The starting design was a 71-residue minibinder that laid two helices against its target, a LytTR family transcriptional regulator from Faecalicoccus. All structures and mutational effects described here were computed, and none was measured in the laboratory.

Target sequence: MKVQIQIEKDCTETQVIIITKALSASIQELASRIEKEPLSVLTGIQDEKHVLIKSEEIFRIYADHGKVWIQTKKGLFQIRKTLYQIEELLDEKQFVRISHSEIISLSKIVNFDLSFNGTICVNCIDGSKSYVSRRYVPKIKEILGM

Starting binder sequence: NKEAEKAMEILKKEKASAQKIYDKGAEKMEKLVAKYGEEGEKAYQEFDKMFIELFKEFDKKFKEVEKLLNQ

Computed backbone of the complex, before any changes:
Amino acid sequence: MKVQIQIEKDCTETQVIIITKALSASIQELASRIEKEPLSVLTGIQDEKHVLIKSEEIFRIYADHGKVWIQTKKGLFQIRKTLYQIEELLDEKQFVRISHSEIISLSKIVNFDLSFNGTICVNCIDGSKSYVSRRYVPKIKEILGM
Amino acid sequence: NKEAEKAMEILKKEKASAQKIYDKGAEKMEKLVAKYGEEGEKAYQEFDKMFIELFKEFDKKFKEVEKLLNQ
């Protein structure tokens, strides 16, 4: 497979053109990956080593003291991206931002507790609790169909 | 009884005031993020943490007063 990159200053939208003799299953998969699939793997740092982390391994991604951490069963990994950048790379069907400091995997949530006061607590499968900041409550309610 | 009802009204007013302060502060934090990038984001994260704790305390106080109203 040959790859060619052409820079056009008047370009309004980046395009990928696949030139092939026939439409095959492998070409359809490639097009699907390019067009619609969020990243399923992130690169984390642990003990100065770069580690590939599958999205299904992630419990949460959080900011702490100016660093961003990925929490998994295997431990904590640092990532050199902002939560905003990570949020744009991840599937919003699988991950939700609950505050300026935290993104949580939806598959790791047991339930949401909504208080009379409007506070939302997220109960996770590892027994931990996280709280939704006021700015993010409308987004969480939308996901819950409220 | 009347004391609990008065406490509930005070809590509602205090929560509404805190919500206004939060909303104004959040707008200022968004401007800091736009102007200062990563340093602005760090400030917003600390602001957000403080208000999460504040609203948790309101939730606790509302539950305490609600118990008194149901006695």

On the binder's first helix, Lys15 met target Asn117, Tyr22 lay against target Arg134 and Arg135, and Glu30 paired with Arg135. The second helix surrounded target His100 with Glu41, Tyr44, Gln45 and Asp48, passed target Tyr131, and brought Asp59 and Phe62 to the target segment from Ser115 to Asn117. This design was the first incumbent, the best so far, on which each variant was built until one displaced it.

## Variant 1

The mutations were tyrosine 22 to phenylalanine, glutamate 30 to leucine and aspartate 59 to glutamate. Tyr22 had hydrogen-bonded to the backbone of target Arg135, Glu30 had formed a salt bridge with that arginine, and Asp59 had bonded to target Ser115. The variant came out behind in the prediction and could not be placed reliably. Losing polar partners for Arg135 may have contributed.

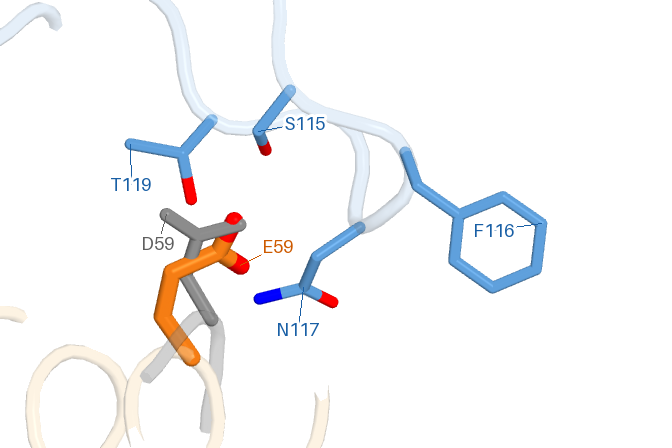
Aspartate 59 to glutamate is overlaid on the incumbent's pose, with the old side chain gray, the new one orange and target Ser115, Phe116, Asn117 and Thr119 blue. Only one of the repeated predictions is pictured each time, with dashes for its possible hydrogen bonds; the discussion ignores those that don't recur across predictions.

## Variant 2

Alanine 26 to valine and phenylalanine 58 to isoleucine accompanied aspartate 59 to asparagine. Ala26 had only grazed target Arg135 and Phe58 target Asn117, while Asp59 had bonded to target Ser115. Predicted binding was reduced. No dependable pose emerged to show which mutation was responsible.

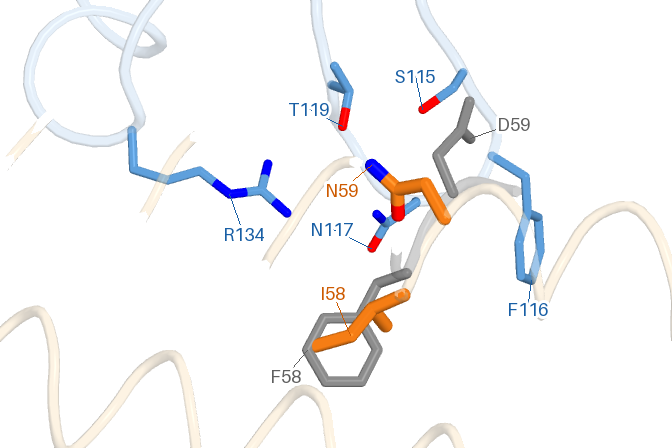
Aspartate 59 to asparagine and phenylalanine 58 to isoleucine are overlaid near target Ser115, Asn117 and Arg134.

## Variant 3

This variant combined lysine 15 to histidine, tyrosine 44 to alanine and aspartate 48 to phenylalanine. Lys15 had bonded to the backbone of target Asn117, Tyr44 had rested on target His100, and Asp48 had bonded to target Ser133 and the His100 backbone. The prediction put it behind, with its placement uncertain. One possible cost was that phenylalanine could make none of the aspartate's hydrogen bonds.

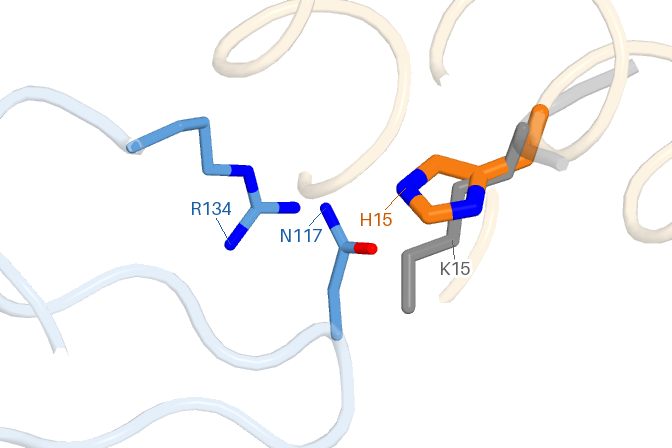
Lysine 15 to histidine is overlaid beside target Asn117 and Arg134.

## Variant 4

Aspartate 59 to asparagine was tested alone, changing the hydrogen-bond partner of target Ser115. Predicted binding was reduced, and no convincing pose was found. Asparagine keeps roughly the shape of aspartate but is neutral, so the starting pose may have relied on the carboxylate as a stronger hydrogen-bond acceptor. This mutation could also have accounted for variant 2.

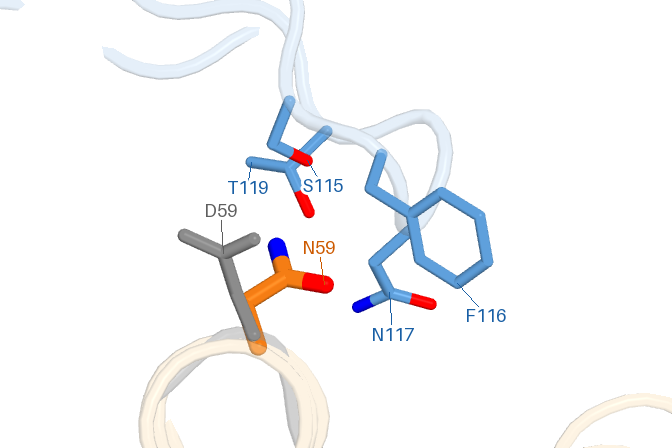
Aspartate 59 to asparagine is overlaid near target Ser115, Phe116, Asn117 and Thr119.

## Variant 5

The mutations were glutamate 30 to glutamine, phenylalanine 55 to histidine and lysine 56 to glutamate. The old residues had contacted target Arg135, Arg134 and Tyr131, respectively. The variant fell behind in the prediction. Its pose was unresolved, although the removal of a salt bridge and a hydrophobic ring offered plausible causes.

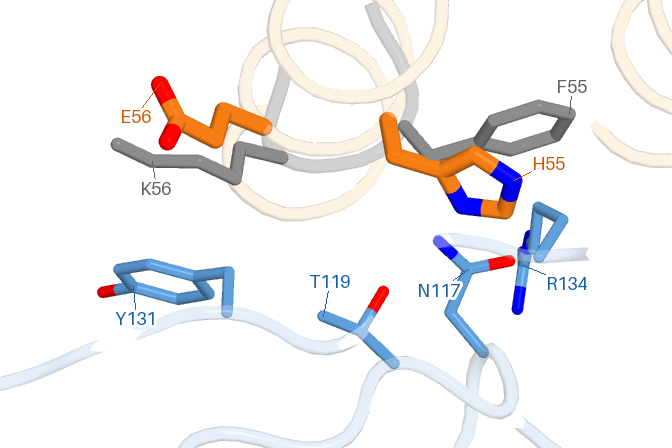
Phenylalanine 55 to histidine and lysine 56 to glutamate are overlaid near target Tyr131 and Arg134.

## Variant 6

Isoleucine 52 to histidine came with aspartate 59 to leucine and phenylalanine 62 to leucine. On the target, Ile52 had touched Tyr131 and Ser133, Asp59 had bonded to Ser115, and Phe62 had lain against Phe116 and Asn117. Predicted binding was reduced, and the new contacts could not be trusted. Leucine's inability to hydrogen-bond to Ser115 may have been part of the reason.

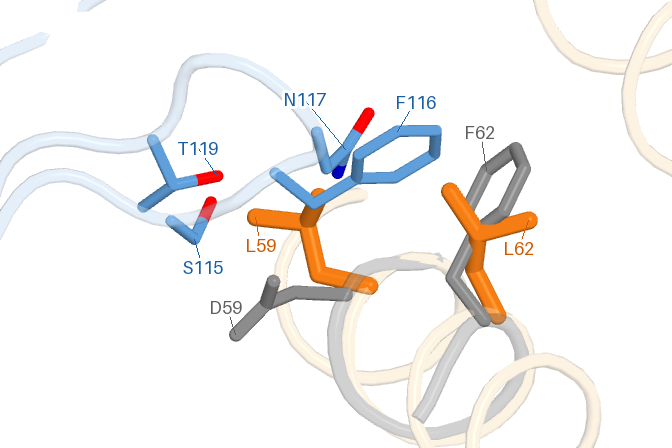
Aspartate 59 to leucine and phenylalanine 62 to leucine are overlaid near target Ser115, Phe116 and Asn117.

## Variant 7

Tyrosine 44 to tryptophan enlarged a ring that had rested on target His100. Predicted binding was essentially unchanged, so the mutation was not kept. Trp44 still touched His100 and also reached target Arg135, but binder Glu41 lost its hydrogen bond to His100. Gain and loss may have cancelled.

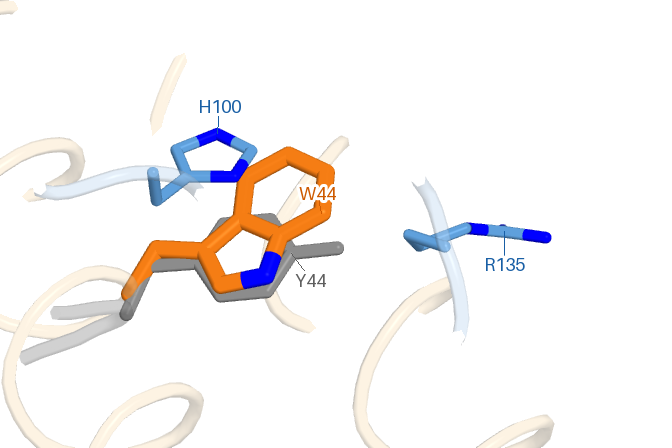
Tyrosine 44 to tryptophan is shown with target His100 and Arg135.

## Variant 8

This variant carried glutamate 30 to alanine, glutamate 41 to isoleucine and lysine 49 to glutamate. On the target, Glu30 had paired with Arg135, Glu41 had engaged Arg97 and His100, and Lys49 had brushed Ala63, Asp64 and Ser101. It came out behind in the prediction, without a reliable pose. The lost salt bridges, or a new negative charge near Asp64, could have been responsible.

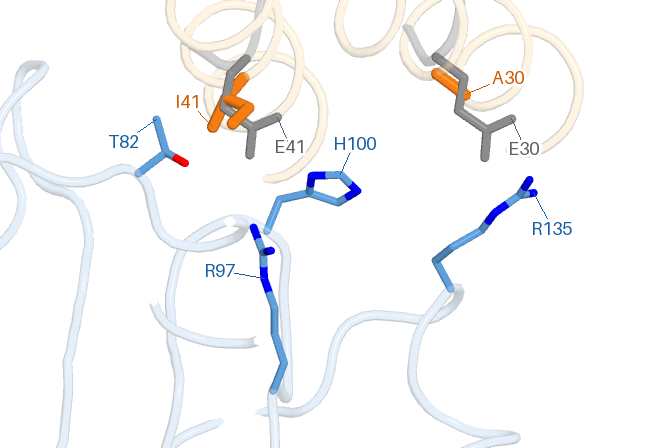
Glutamate 41 to isoleucine and glutamate 30 to alanine are overlaid near target Arg97, His100 and Arg135.

## Variant 9

The mutations were lysine 15 to glutamine, aspartate 48 to serine and isoleucine 52 to asparagine. Their target partners had been Asn117 for Lys15, His100 and Ser133 for Asp48, and Tyr131 and Ser133 for Ile52. Predicted binding was reduced, leaving the starting design as incumbent. The pose was uncertain, but serine may have been too short to replace the aspartate's bonds.

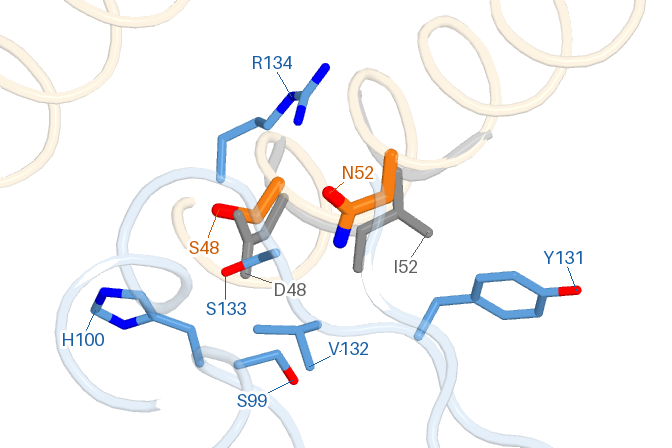
Isoleucine 52 to asparagine and aspartate 48 to serine are overlaid near target His100, Tyr131 and Ser133.

## Variant 10

Glutamine 19 to glutamate altered a residue that had only skimmed target Arg134. Predicted binding was greatly improved, and the variant became the incumbent. Glu19 lay against Arg134 in a salt bridge, binder Asp23 gained a bridge to the same arginine, and binder Lys15 no longer held its positive charge close by. Because the side chain hardly changed in size, charge complementarity was the likely cause. It apparently outweighed the loss of Glu41's bridge to target Arg97 and Gln45's bond to the backbone of target His100.

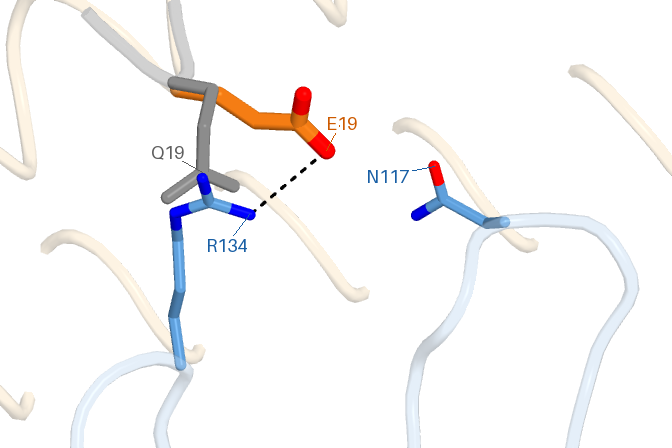
Glutamine 19 to glutamate is shown with target Asn117 and Arg134.

## Variant 11

Glutamine 45 to asparagine was combined with isoleucine 52 to glutamine and aspartate 59 to histidine. In the incumbent, Gln45 had touched target Ala63 and His100, Ile52 target Ser133, and Asp59 target Ser115. The variant came out ahead in the prediction, and all three mutations were carried forward.

The binder shifted, leaving Asn45 on target Ala63 and Gln52 on target Ser99. His59 hydrogen-bonded to target Asp113 and Thr119 and nestled among target Leu114, Ile120, Cys121 and Tyr131. Binder Asp48 gained bonds to target Ser99 and Ser101, while Tyr22 lost its packing against the target arginines. A ring able both to pack and to hydrogen-bond probably suited this partly nonpolar patch in a way the earlier replacements at position 59 did not, although its contribution was not isolated.

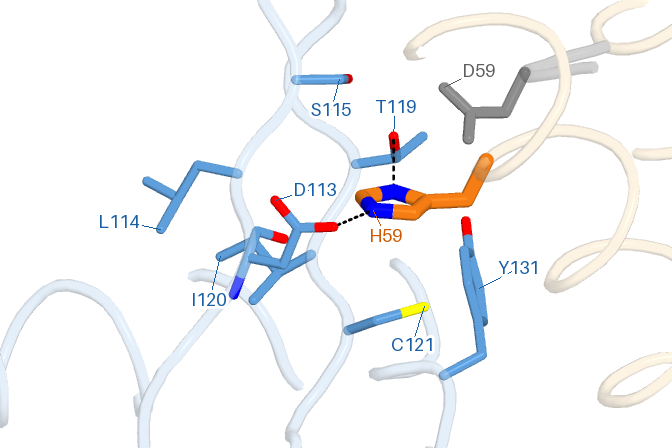
Aspartate 59 to histidine is shown with target Asp113, Leu114, Ser115, Thr119, Ile120, Cys121 and Tyr131.

## Variant 12

The mutations were lysine 15 to histidine, glutamate 46 to aspartate and phenylalanine 55 to methionine. Lys15 had touched target Thr119 and Phe55 target Tyr131, while Glu46 had bonded to the target backbone at His65 and Gly66, close to the like charge of Asp64. Predicted binding was improved, making this the new incumbent.

His15 kept the Thr119 contact and hydrogen-bonded to Tyr131, as did binder Glu19. Met55 stayed on Tyr131, and the shorter Asp46 largely withdrew from the target loop. Either the new bonds or relief of repulsion could have helped. His15 had also appeared in variant 3, but with different companions and on a different incumbent.

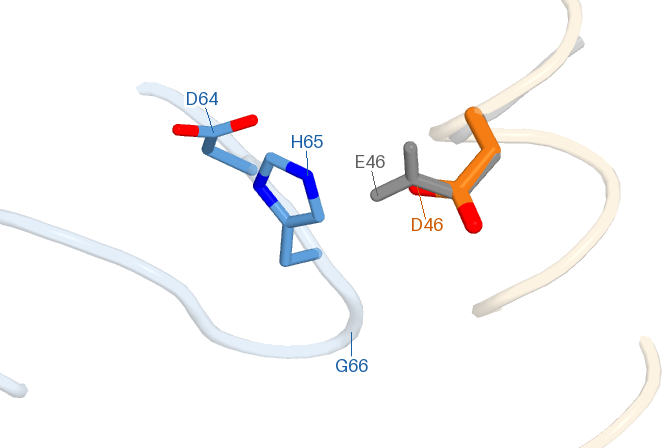
Glutamate 46 to aspartate is shown with target Asp64, His65 and Gly66.

## Variant 13

Lysine 56 to isoleucine replaced a residue that had lain along target Lys129, Ser130 and Tyr131 and bonded to the Lys129 backbone. The prediction was about level, and the incumbent stood. Ile56 preserved the packing without the hydrogen bond, and binder Lys49 lost its salt bridge to target Asp64. Nonpolar contact therefore seemed sufficient at position 56.

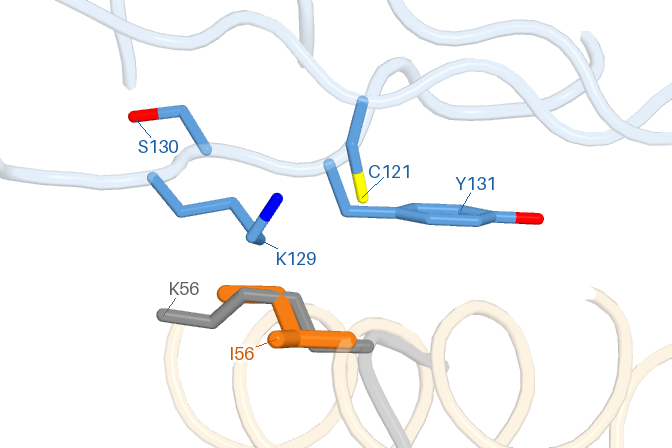
Lysine 56 to isoleucine is shown with target Cys121, Lys129, Ser130 and Tyr131.

## Variant 14

This variant joined aspartate 23 to proline, lysine 49 to leucine and phenylalanine 62 to leucine. On the target, Asp23 had bridged Arg134 and Arg135, Lys49 had paired with Asp64, and Phe62 had touched Asn117 and Thr119. It came out far behind in the prediction, with no credible pose. The lost salt bridges probably mattered, and proline may also have distorted the first helix.

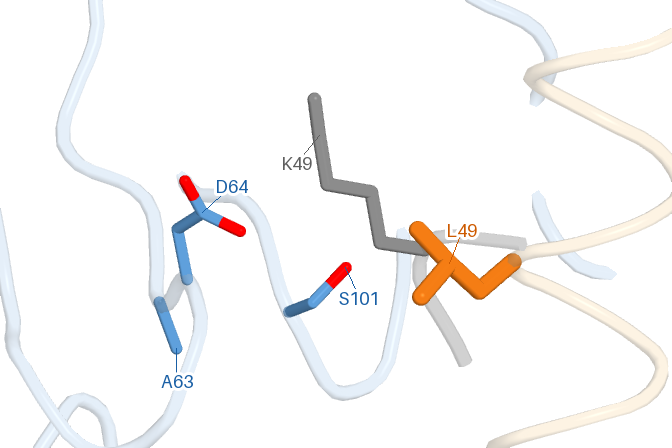
Lysine 49 to leucine is shown with target Ala63, Asp64 and Ser101.

## Variant 15

Glutamate 66 to asparagine changed a binder residue that had touched target Ser115 and Phe116 and bonded to the Phe116 backbone. Predicted binding was reduced. Asn66 kept only the packing against Phe116, and binder His15 lost its contacts with target Thr119 and Tyr131. The shorter, neutral side chain probably could not reach the backbone to secure this end of the helix.

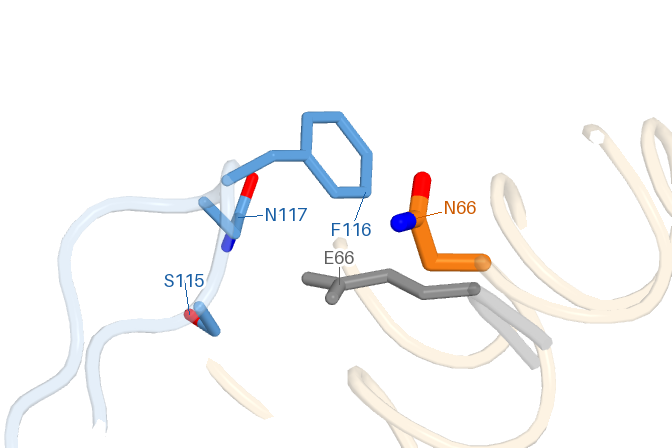
Glutamate 66 to asparagine is shown with target Ser115, Phe116 and Asn117.

## Variant 16

The mutations were glutamate 19 to lysine, alanine 26 to glycine and phenylalanine 62 to glycine. On the target, Glu19 had engaged Arg134 and Tyr131, Ala26 had grazed Arg135, and Phe62 had covered Asn117 and Thr119. Predicted binding was sharply reduced. The binder moved, with Lys19 only brushing target Asn117 to Thr119, Gly26 making no lasting contact and Gly62 scarcely reaching target Phe116. Reversing the charge beside Arg134 was a likely cause, though the glycines could also have loosened the helices.

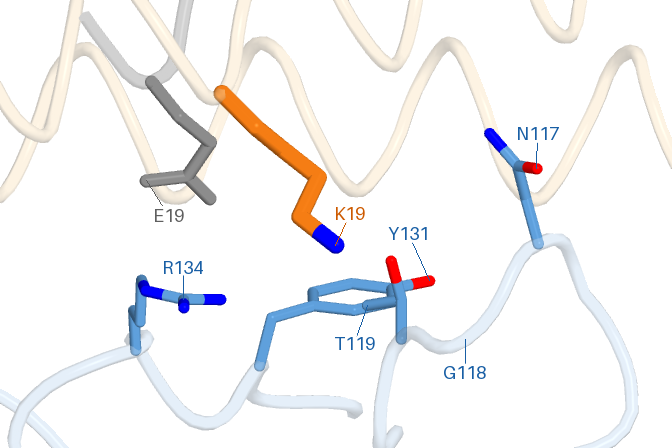
Glutamate 19 to lysine is shown with target Asn117, Gly118, Thr119, Tyr131 and Arg134.

## The final design

Variant 12 was the best overall, far ahead of the start in the prediction. It carried glutamine 19 to glutamate together with the mutations of variants 11 and 12.

Final binder sequence: NKEAEKAMEILKKEHASAEKIYDKGAEKMEKLVAKYGEEGEKAYNDFDKMFQELMKEFHKKFKEVEKLLNQ

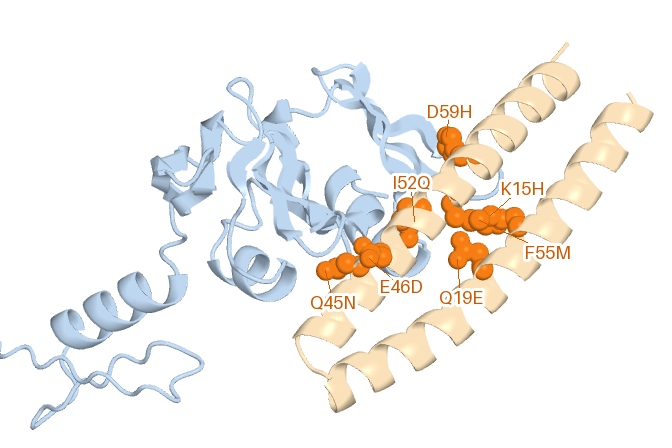
The final complex shows the target in pale blue, the binder in pale orange and the side chains changed from the start as orange spheres.

The predictions favored an acidic face on the first helix, with Glu19, Asp23 and Glu30 opposite target Arg134 and Arg135. Of these, only Glu19 was supported by a single mutation. On the second helix they favored Asp48 bonding to target Ser99 through Ser101, a polar ring at position 59 between target Asp113 and Tyr131, and Glu66 reaching the backbone of target Phe116. The best design also offered Tyr131 a hydrogen bond from His15 and packing from positions 55 and 56, and it kept Phe62 against target Asn117 and Thr119. Tryptophan at 44 and isoleucine at 56 were tolerated without gain.

The predictions argued against a shorter, neutral residue at position 66. Less certainly, because the mutations came in groups, they also argued against positive charge beside target Arg134, removal of the acids at 23, 30 or 48, a smaller side chain at 62, and proline or glycine within the helices.